# Mutating a minibinder against a DUF2529 protein

The target was a DUF2529 domain-containing protein from Bacillales.

Target sequence: MLKMFSTQLTGLLGRIQNKQEENFEDAARLLAQASAGQGKIYIFGPNEMAAVGMEATSGVEPLQSAAILEPSSPPTFTAADRAMIITRFSSDQNGIEAAEVLRREGVPFISVCTSDEDNEKSLAELADVHIDLFLKKGLLPDETGNRYGYPGPIAALYVYYGLKFTIDEILAEYDQL

Starting binder sequence: MKEELLETIAKVTGDPEEQKILAKMALVMSEPKLAEFLALLKEEVAAGRVSSKEEFQKLLAAFNTAYFHR

Co-folded model of the target and the binder:
């Protein structure tokens, strides 16, 4: 079972990277503006997607300028602040509500989620840059043909590390000004 | 382009810290966003400028409103 899961997961991570190189660059440059401007990179992920914010703020190699966003109790934002919202799906109401707070406050942000709806009010459409997880269902079949083994946090953290490495490279290149 | 950016920033504000912040923010932007930001800075120069923390935040907020969430 783990061998099949690992094969499917490797394919998923490859797809996330290979199909979205420009979006990764654009997202990283948006987020890097916060660090460059002495603002914060606010991170919100509901439920298990909170793992990204924990890694970014409390991990061994934290993201420069990262802070946790509590959308129900937002900080006083500055014009240099940027944000990242991570959800399972673009239809997640917690993500959409957070996006609406950021838009009302004029804070540019990215989204990381799987697009599961075609409408103007989805998280993916509300964000300034979107990175898709391509993860609609679990990676493994059960005995009835249903899907399980949903690796949402793994996929989200993979995206996070890609962004972190790119942000760090960008900031290092221009840190000598 | 980098020299034009730095010359324009120096005309927007005389504060060395504000110049440093604007330059670093601009240089981490993608090419299209940098072009938009430079155009905004040139408009500030043409309109005259006031070096203050309040005016600096207003410039950044105007950029965000104009070039994101459209």
């Amino acid at each position: 079972m783990l061998k099949m899961f690992s094969t499917q997961l490797t394919g998923l991570l490859g797809r996330i990277q290979n199909k979205q190189e420009e979006n990764f660059e654009d997202a990283a440059r948006l987020l890097a503006q916060a660090s460059a401007g002495q603002g914060k990179i606010y991170i919100f992920g509901p439920n298990e997607m909170a793992a990204v914010g924990m890694e970014a703020t409390s991990g061994v190699e934290p993201l420069q300028s990262a802070a946790i966003l509590e959308p129900s109790s937002p900080p006083t934002f500055t014009a240099a602040d940027r944000a990242m919202i991570i959800t399972r799906f673009s239809s997640d109401q917690n993500g959409i509500e957070a996006a609406e707070v950021l838009r009302r406050e004029g804070v540019p942000f990215i989204s990381v989620c799987t697009s599961d709806e075609d409408n103007e009010k989805s998280l993916a459409e509300l964000a300034d840059v979107h990175i898709d997880l391509f993860l609609k269902k679990g990676l493994l079949p059960d005995e009835t043909g249903n899907r399980y083994g949903y690796p949402g946090p793994i996929a989200a953290l993979y995206v996070y590390y890609g962004l972190k490495f790119t942000i760090d490279e960008i900031l290092a290149e221009y840190d000598q000004l | 382009m980098k020299e034009e950016l730095l010359e324009t920033i120096a005309k927007v504000t005389g504060d060395p810290e504000e110049q440093k912040i604007l330059a670093k923010m601009a240089l981490v932007m993608s090419e299209p966003k940098l072009a938009e930001f430079l155009a905004l800075l040139k408009e500030e120069v043409a309109a005259g400028r006031v070096s203050s923390k309040e005016e600096f935040q207003k410039l950044l907020a105007a950029f965000n409103t104009a070039y994101f969430h459209r």

Every structure here was predicted, and every binding outcome was inferred from those predictions rather than measured.

## Lys20Tyr, Ala61Gln and Asn64Gln

The calculation strongly disfavored Lys20Tyr, Ala61Gln and Asn64Gln relative to the starting binder, which remained the working design. In binder helix 4, Asn64 had hydrogen-bonded to target Arg82 and the backbone of target Ala79. Glutamine, one methylene longer, kept the backbone bond but lost Arg82. Binder positions 20 and 61 only grazed the target before and after, although neither could be excluded as a cause.

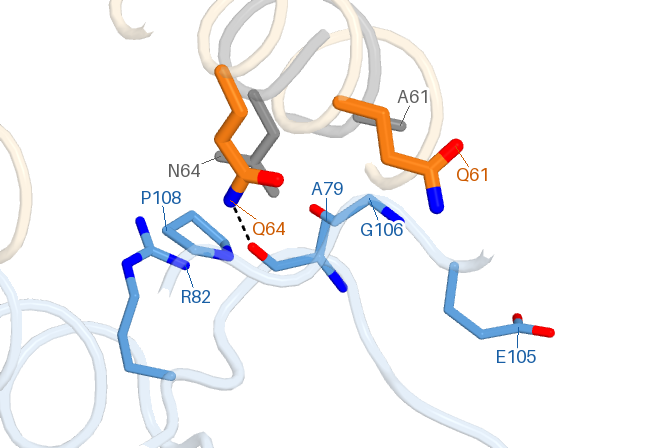
Asn64Gln and Ala61Gln near target Ala79, Arg82 and Pro108, with old side chains gray, new ones orange and target residues blue. In every panel, a dashed line is a polar contact in that particular model; the discussion ignores those that don't recur across predictions.

## Ile21Gln and Leu60Ser

Ile21Gln with Leu60Ser was strongly disfavored, and no reliable complex was predicted. Ile21, in binder helix 2, had rested against target Gly37 and Gln38, and Leu60, in helix 4, against target Ala79. Polar replacements may have weakened packing on both target loops at once.

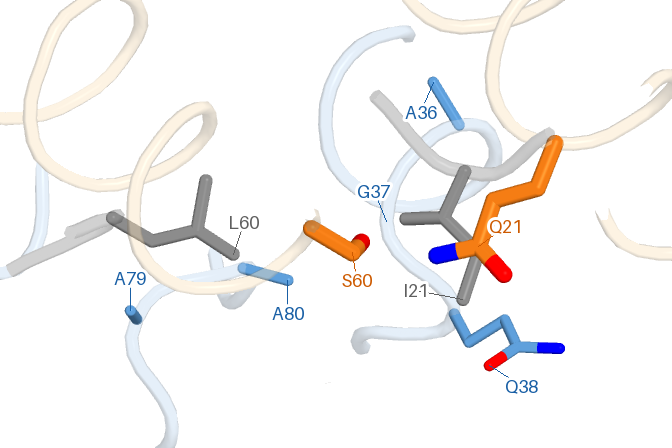
Ile21Gln and Leu60Ser beside target Gly37, Gln38 and Ala79.

## Glu17Tyr and Asn64Ile

The design carrying Glu17Tyr and Asn64Ile was heavily disfavored, and its placement was uncertain. Glu17 in binder helix 2 had hydrogen-bonded to target Gln38, an arrangement that a bulky tyrosine might not reproduce. At binder position 64, isoleucine had no polar group to replace the asparagine amide.

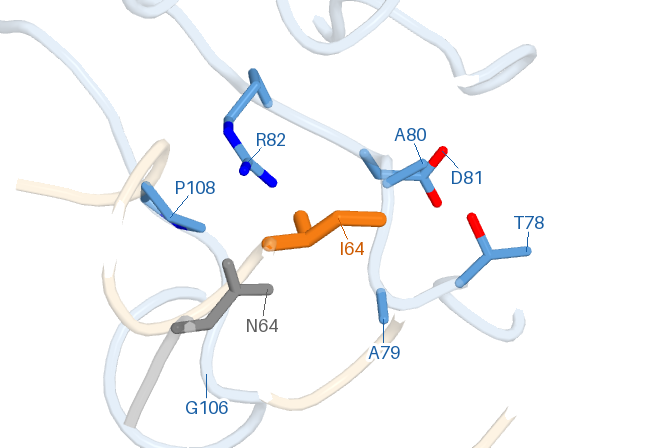
Asn64Ile, overlaid on the earlier pose, near target Ala79, Arg82 and Pro108.

## Lys24Leu and Leu60Met

Lys24Leu and Leu60Met together were disfavored by a wide margin. Lys24 in binder helix 2 had lain against target Ala36 and formed a salt bridge with target Asp175. Leucine removed the charge, while methionine kept position 60 hydrophobic but made it more flexible. Without a dependable predicted pose, the cause remained open.

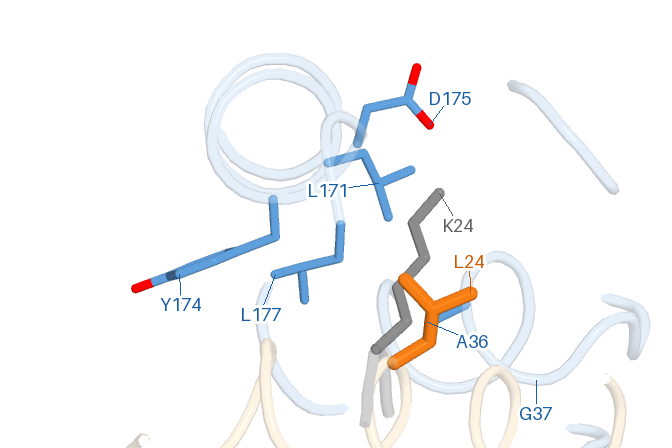
Lys24Leu, placed on the earlier pose, beside target Ala36 and Asp175.

## Asn64Ile and His69Ala

Pairing Asn64Ile with His69Ala gave a strongly disfavored design with no trustworthy pose. His69, late in binder helix 4, had touched target Gly106 and Phe109 and hydrogen-bonded to the target's Asp128 and Val107 backbone. Neither new side chain could form hydrogen bonds, which plausibly left this helix poorly anchored.

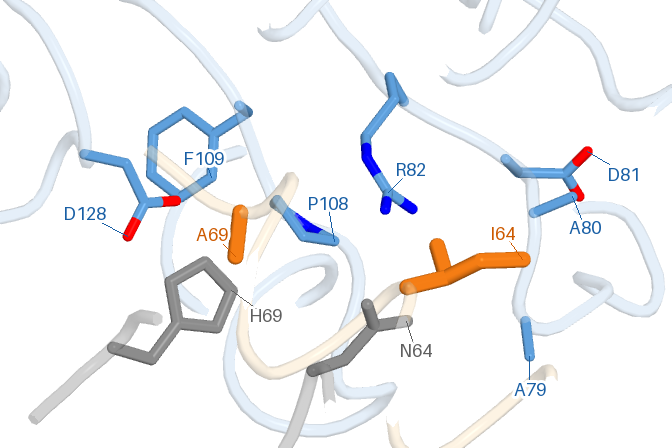
Asn64Ile and His69Ala, superimposed on the earlier pose, with target Arg82, Phe109 and Asp128.

## Ala23Leu, Met29Phe and Phe68His

The calculation strongly disfavored Ala23Leu, Met29Phe and Phe68His and could not place the binder with confidence. Phe68 in binder helix 4 had packed against target Leu30, Pro108 and Asp128, a partly nonpolar patch that may have suited histidine less well. The other mutations added bulk where binder Ala23 had brushed target Leu177 and the binder's loop residue Met29 had met target Gln33.

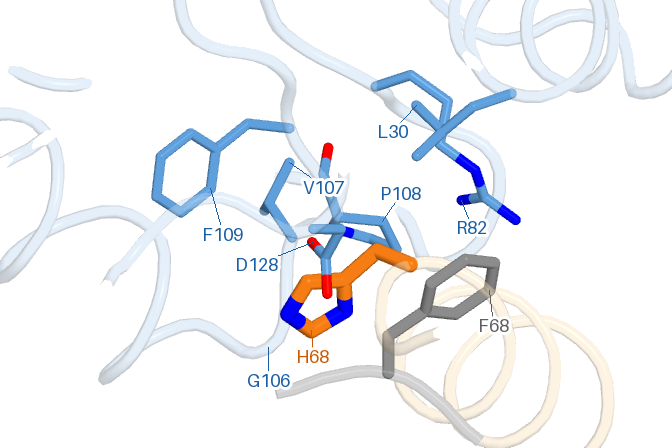
Phe68His, overlaid on the earlier pose, among target Leu30, Pro108 and Asp128.

## Ile21Asn and Val28Ala

Ile21Asn with Val28Ala, both in binder helix 2, was heavily disfavored. Asn21 gained a hydrogen bond to target Gln38 but lost the packing against Gly37. Ala28 retained a backbone hydrogen bond to target Arg29 and contact with target Ala32 and Gln33, but no longer reached Ala36 or Ile170. The new polar contact apparently did not compensate, although the cost could not be assigned to either mutation alone.

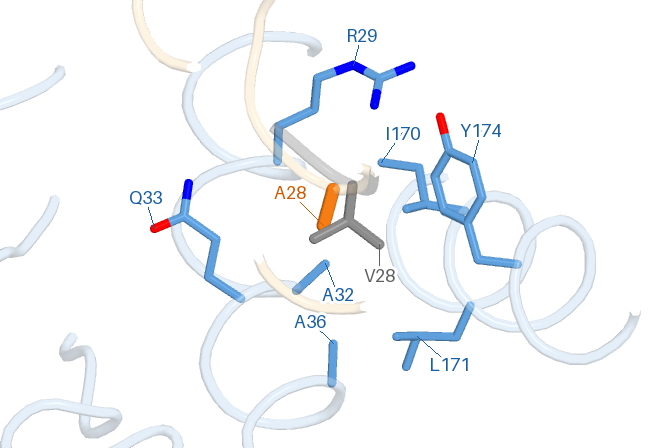
Val28Ala facing target Ala32, Gln33, Ala36 and Ile170.

## Glu17Asp and Leu60Lys

Glu17Asp and Leu60Lys were strongly disfavored as a pair, leaving the pose unresolved. Aspartate shortened the side chain that had reached target Gln38, and lysine introduced a charge where leucine had covered target Ala79. Either change could have been responsible.

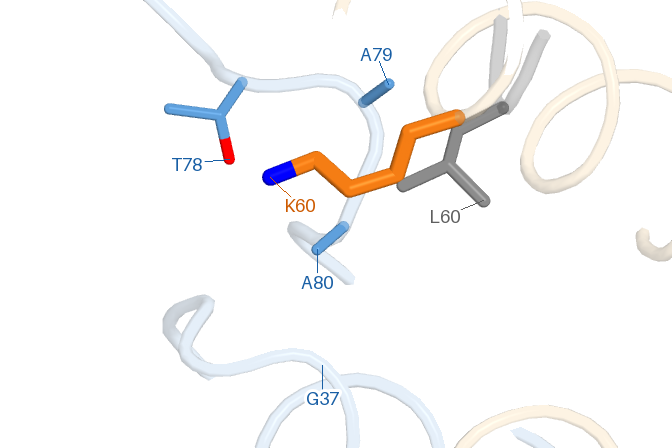
Leu60Lys, placed on the earlier pose, near target Ala79 and Ala80.

## Leu27Asp, Gln57His and Asn64His

The combination of Leu27Asp, Gln57His and Asn64His was sharply disfavored and yielded no reliable complex. Leu27 in binder helix 2 had leaned on target Tyr174 and Leu177, probably poor neighbors for a carboxylate. In helix 4, histidine rings replaced amides that had hydrogen-bonded to the backbone of target Ala79.

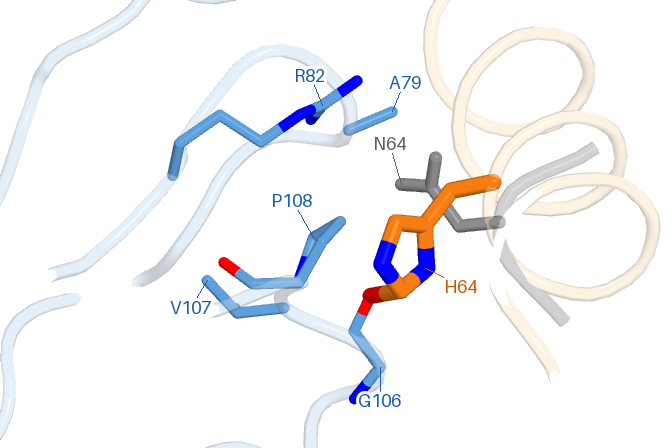
Asn64His beside target Ala79, Arg82 and Pro108.

## Ile21Thr and Asn64Thr

The calculation strongly disfavored Ile21Thr with Asn64Thr, and the binding geometry was uncertain. Threonine offered less nonpolar surface than isoleucine to target Gly37 and Gln38. At binder position 64, its short, branched side chain may have been a poor substitute for the amide.

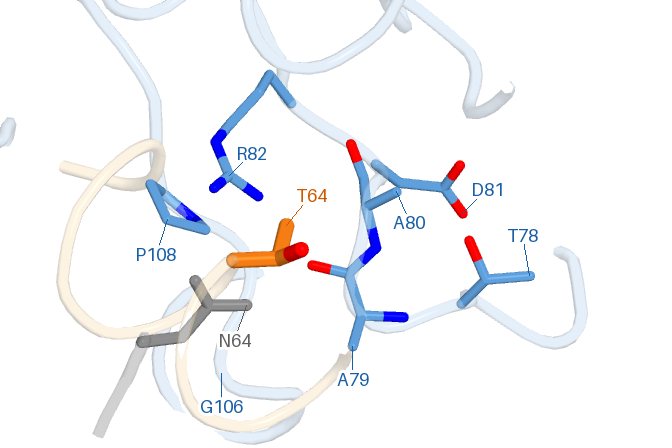
Asn64Thr, superimposed on the earlier pose, near target Ala79, Arg82 and Pro108.

## Lys24Met and Asn64Ser

Lys24Met with Asn64Ser was disfavored by a large margin. Binder Met24 packed against target Ala36, Tyr174 and Leu177 but could not form the salt bridge to Asp175. The small binder Ser64 scarcely reached target Ala79, Arg82 and Pro108. Binder Arg70 gained a salt bridge to target Asp128, but also approached the like-charged target Arg103.

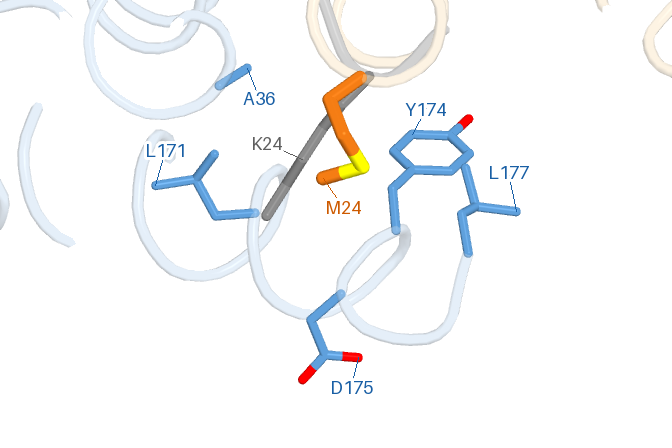
Lys24Met among target Ala36, Tyr174, Asp175 and Leu177.

## Lys2Glu and Lys33Ile

The calculation favored Lys2Glu with Lys33Ile, and both mutations entered the working design. In binder helix 1, position 2 lost a marginal contact with target Leu177, while in helix 3, Ile33 gained one with target Gln33. These contacts did not explain the improvement. The binder's more negative net charge or altered internal packing might have contributed.

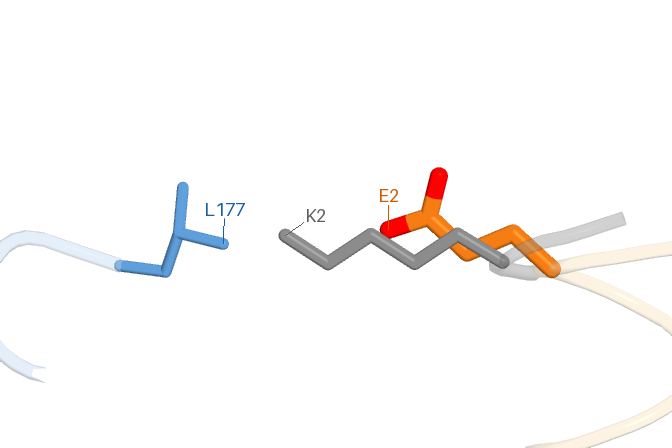
Lys2Glu with target Leu177.

## Met25Ser, Met29Ala and Leu60Val

Met25Ser, Met29Ala and Leu60Val were strongly favored and were carried forward together. In binder helix 2, Met25 had covered target Ala36 and Gly37. Ser25 kept the Ala36 contact and gained a backbone hydrogen bond to target Gln33. Binder Ala29 and Val60 only skimmed the target, where their larger predecessors had packed against Gln33 and Ala79, respectively.

The binder also shifted. Its Gln57 now hydrogen-bonded to the backbone of target Gly37 instead of Ala79, and its Gln57 and Lys58 settled against Ala79. Binder Asn64 gave up its bonds to target Ala79 and Arg82, so those bonds were dispensable in this pose. Smaller side chains may have let the helices seat better, but no single mutation could be credited.

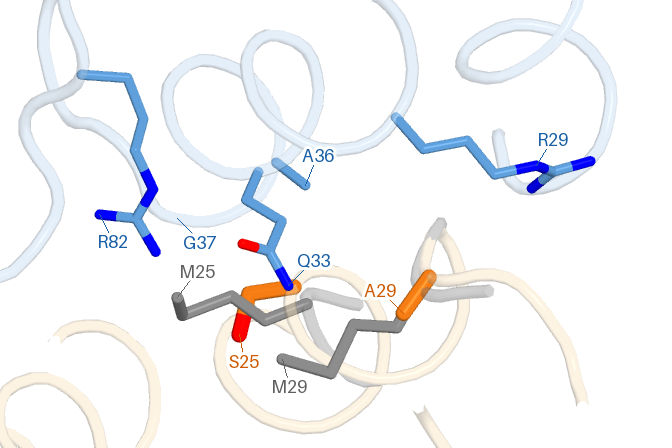
Met25Ser and Met29Ala near target Arg29, Gln33 and Ala36.

## Leu27Ala and Gln57His

Against the new working design, Leu27Ala with Gln57His was strongly disfavored. Binder Ala27 still touched target Tyr174 but lost the backbone hydrogen bond to it and the packing against target Leu177. Binder His57 lost the bond to target Gly37 and hardly met Ala79. Binder Asn64 also lost its contacts with target Leu30 and Gln33, suggesting that the disturbance spread along helix 4.

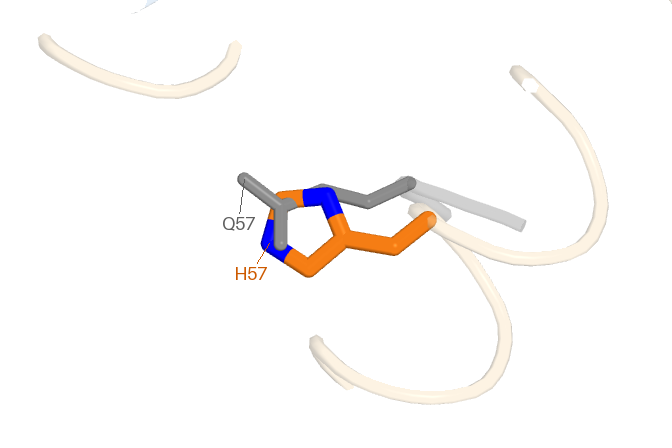
Gln57His, with the old binder overlaid on the new pose and no target residue close enough to be drawn.

## Val28Ala, Ala39Glu and Phe68Tyr

The calculation was essentially indifferent to Val28Ala, Ala39Glu and Phe68Tyr, so the working design stood. Binder Ala28 lost contact with target Ile170 and Tyr174, and binder Lys24 lost its salt bridge and its contact with target Ala36. Binder Tyr68 kept the ring's contacts with target Asp26, Asp128 and Val129 and added Leu30, while position 39 in helix 3 stayed off the interface. Gains and losses may have canceled, or each may have mattered little.

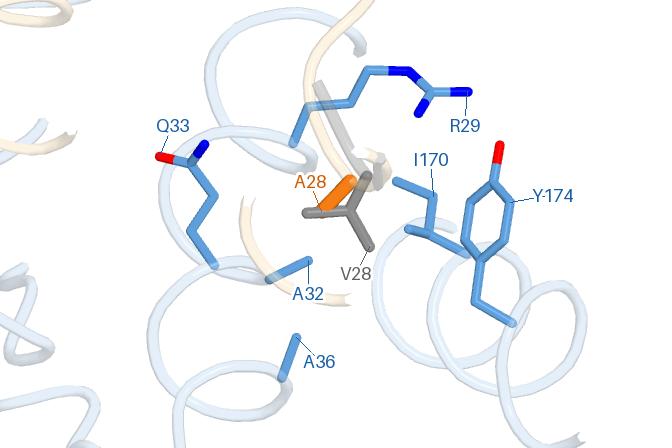
Val28Ala beside target Ala32, Gln33, Ile170 and Tyr174.

## Thr65Tyr and Phe68Lys

Thr65Tyr with Phe68Lys was disfavored and was not kept. Thr65 in binder helix 4 had packed against and hydrogen-bonded to target Asp128, whereas tyrosine found no stable contact. Binder Lys68 still touched Asp128 and bonded to the backbone of target Ala127, but lost target Asp26 and Val129. A compact hydroxyl-bearing residue and an aromatic ring seemed to fit this surface better.

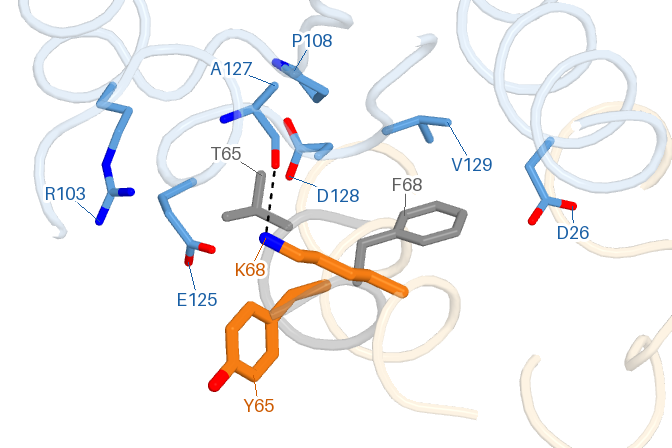
Phe68Lys and Thr65Tyr near target Asp26, Ala127, Asp128 and Val129.

## The final design and what the predictions favored

The best design carried Lys2Glu, Met25Ser, Met29Ala, Lys33Ile and Leu60Val. The calculation strongly favored it over the starting binder and predicted its interface with confidence.

Final binder sequence: MEEELLETIAKVTGDPEEQKILAKSALVASEPILAEFLALLKEEVAAGRVSSKEEFQKLVAAFNTAYFHR

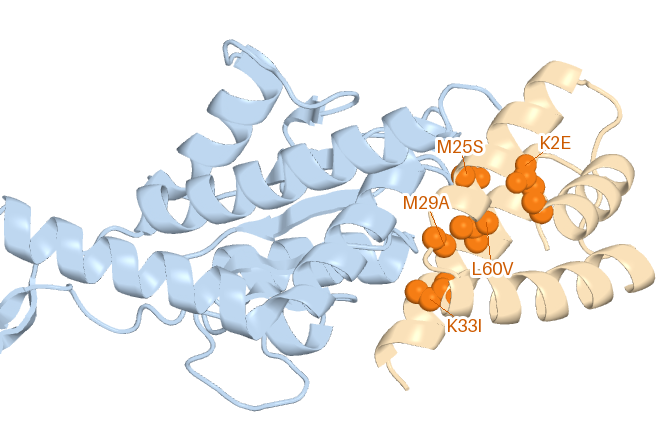
The final complex, with the target pale blue, the binder pale orange and the mutated side chains shown as orange spheres.

Binder helices 2 and 4 carried the predicted interface. Because mutations always came in groups, the preferences at individual positions remained inferences. On helix 2, the predictions favored hydrophobic Ile21 against target Gly37 and Gln38, and Leu27 against target Tyr174 and Leu177. Binder Lys24 paired with target Asp175, and binder Val28 reached target Ile170, although one design lost both contacts with little net effect.

On helix 4, the predictions favored amides at positions 57 and 64, which bonded to the target's Gly37 backbone and Gln33, respectively. They also favored Thr65 and His69 as hydrogen-bonding partners for target Asp128, with phenylalanine or tyrosine at binder position 68.

The largest predicted gain came from smaller side chains at binder positions 25, 29 and 60 together. The changes to avoid, judging from the disfavored combinations, were replacing Asn64, making position 21 or 60 polar, shrinking or charging Leu27, and putting histidine at 57 or histidine or lysine at 68.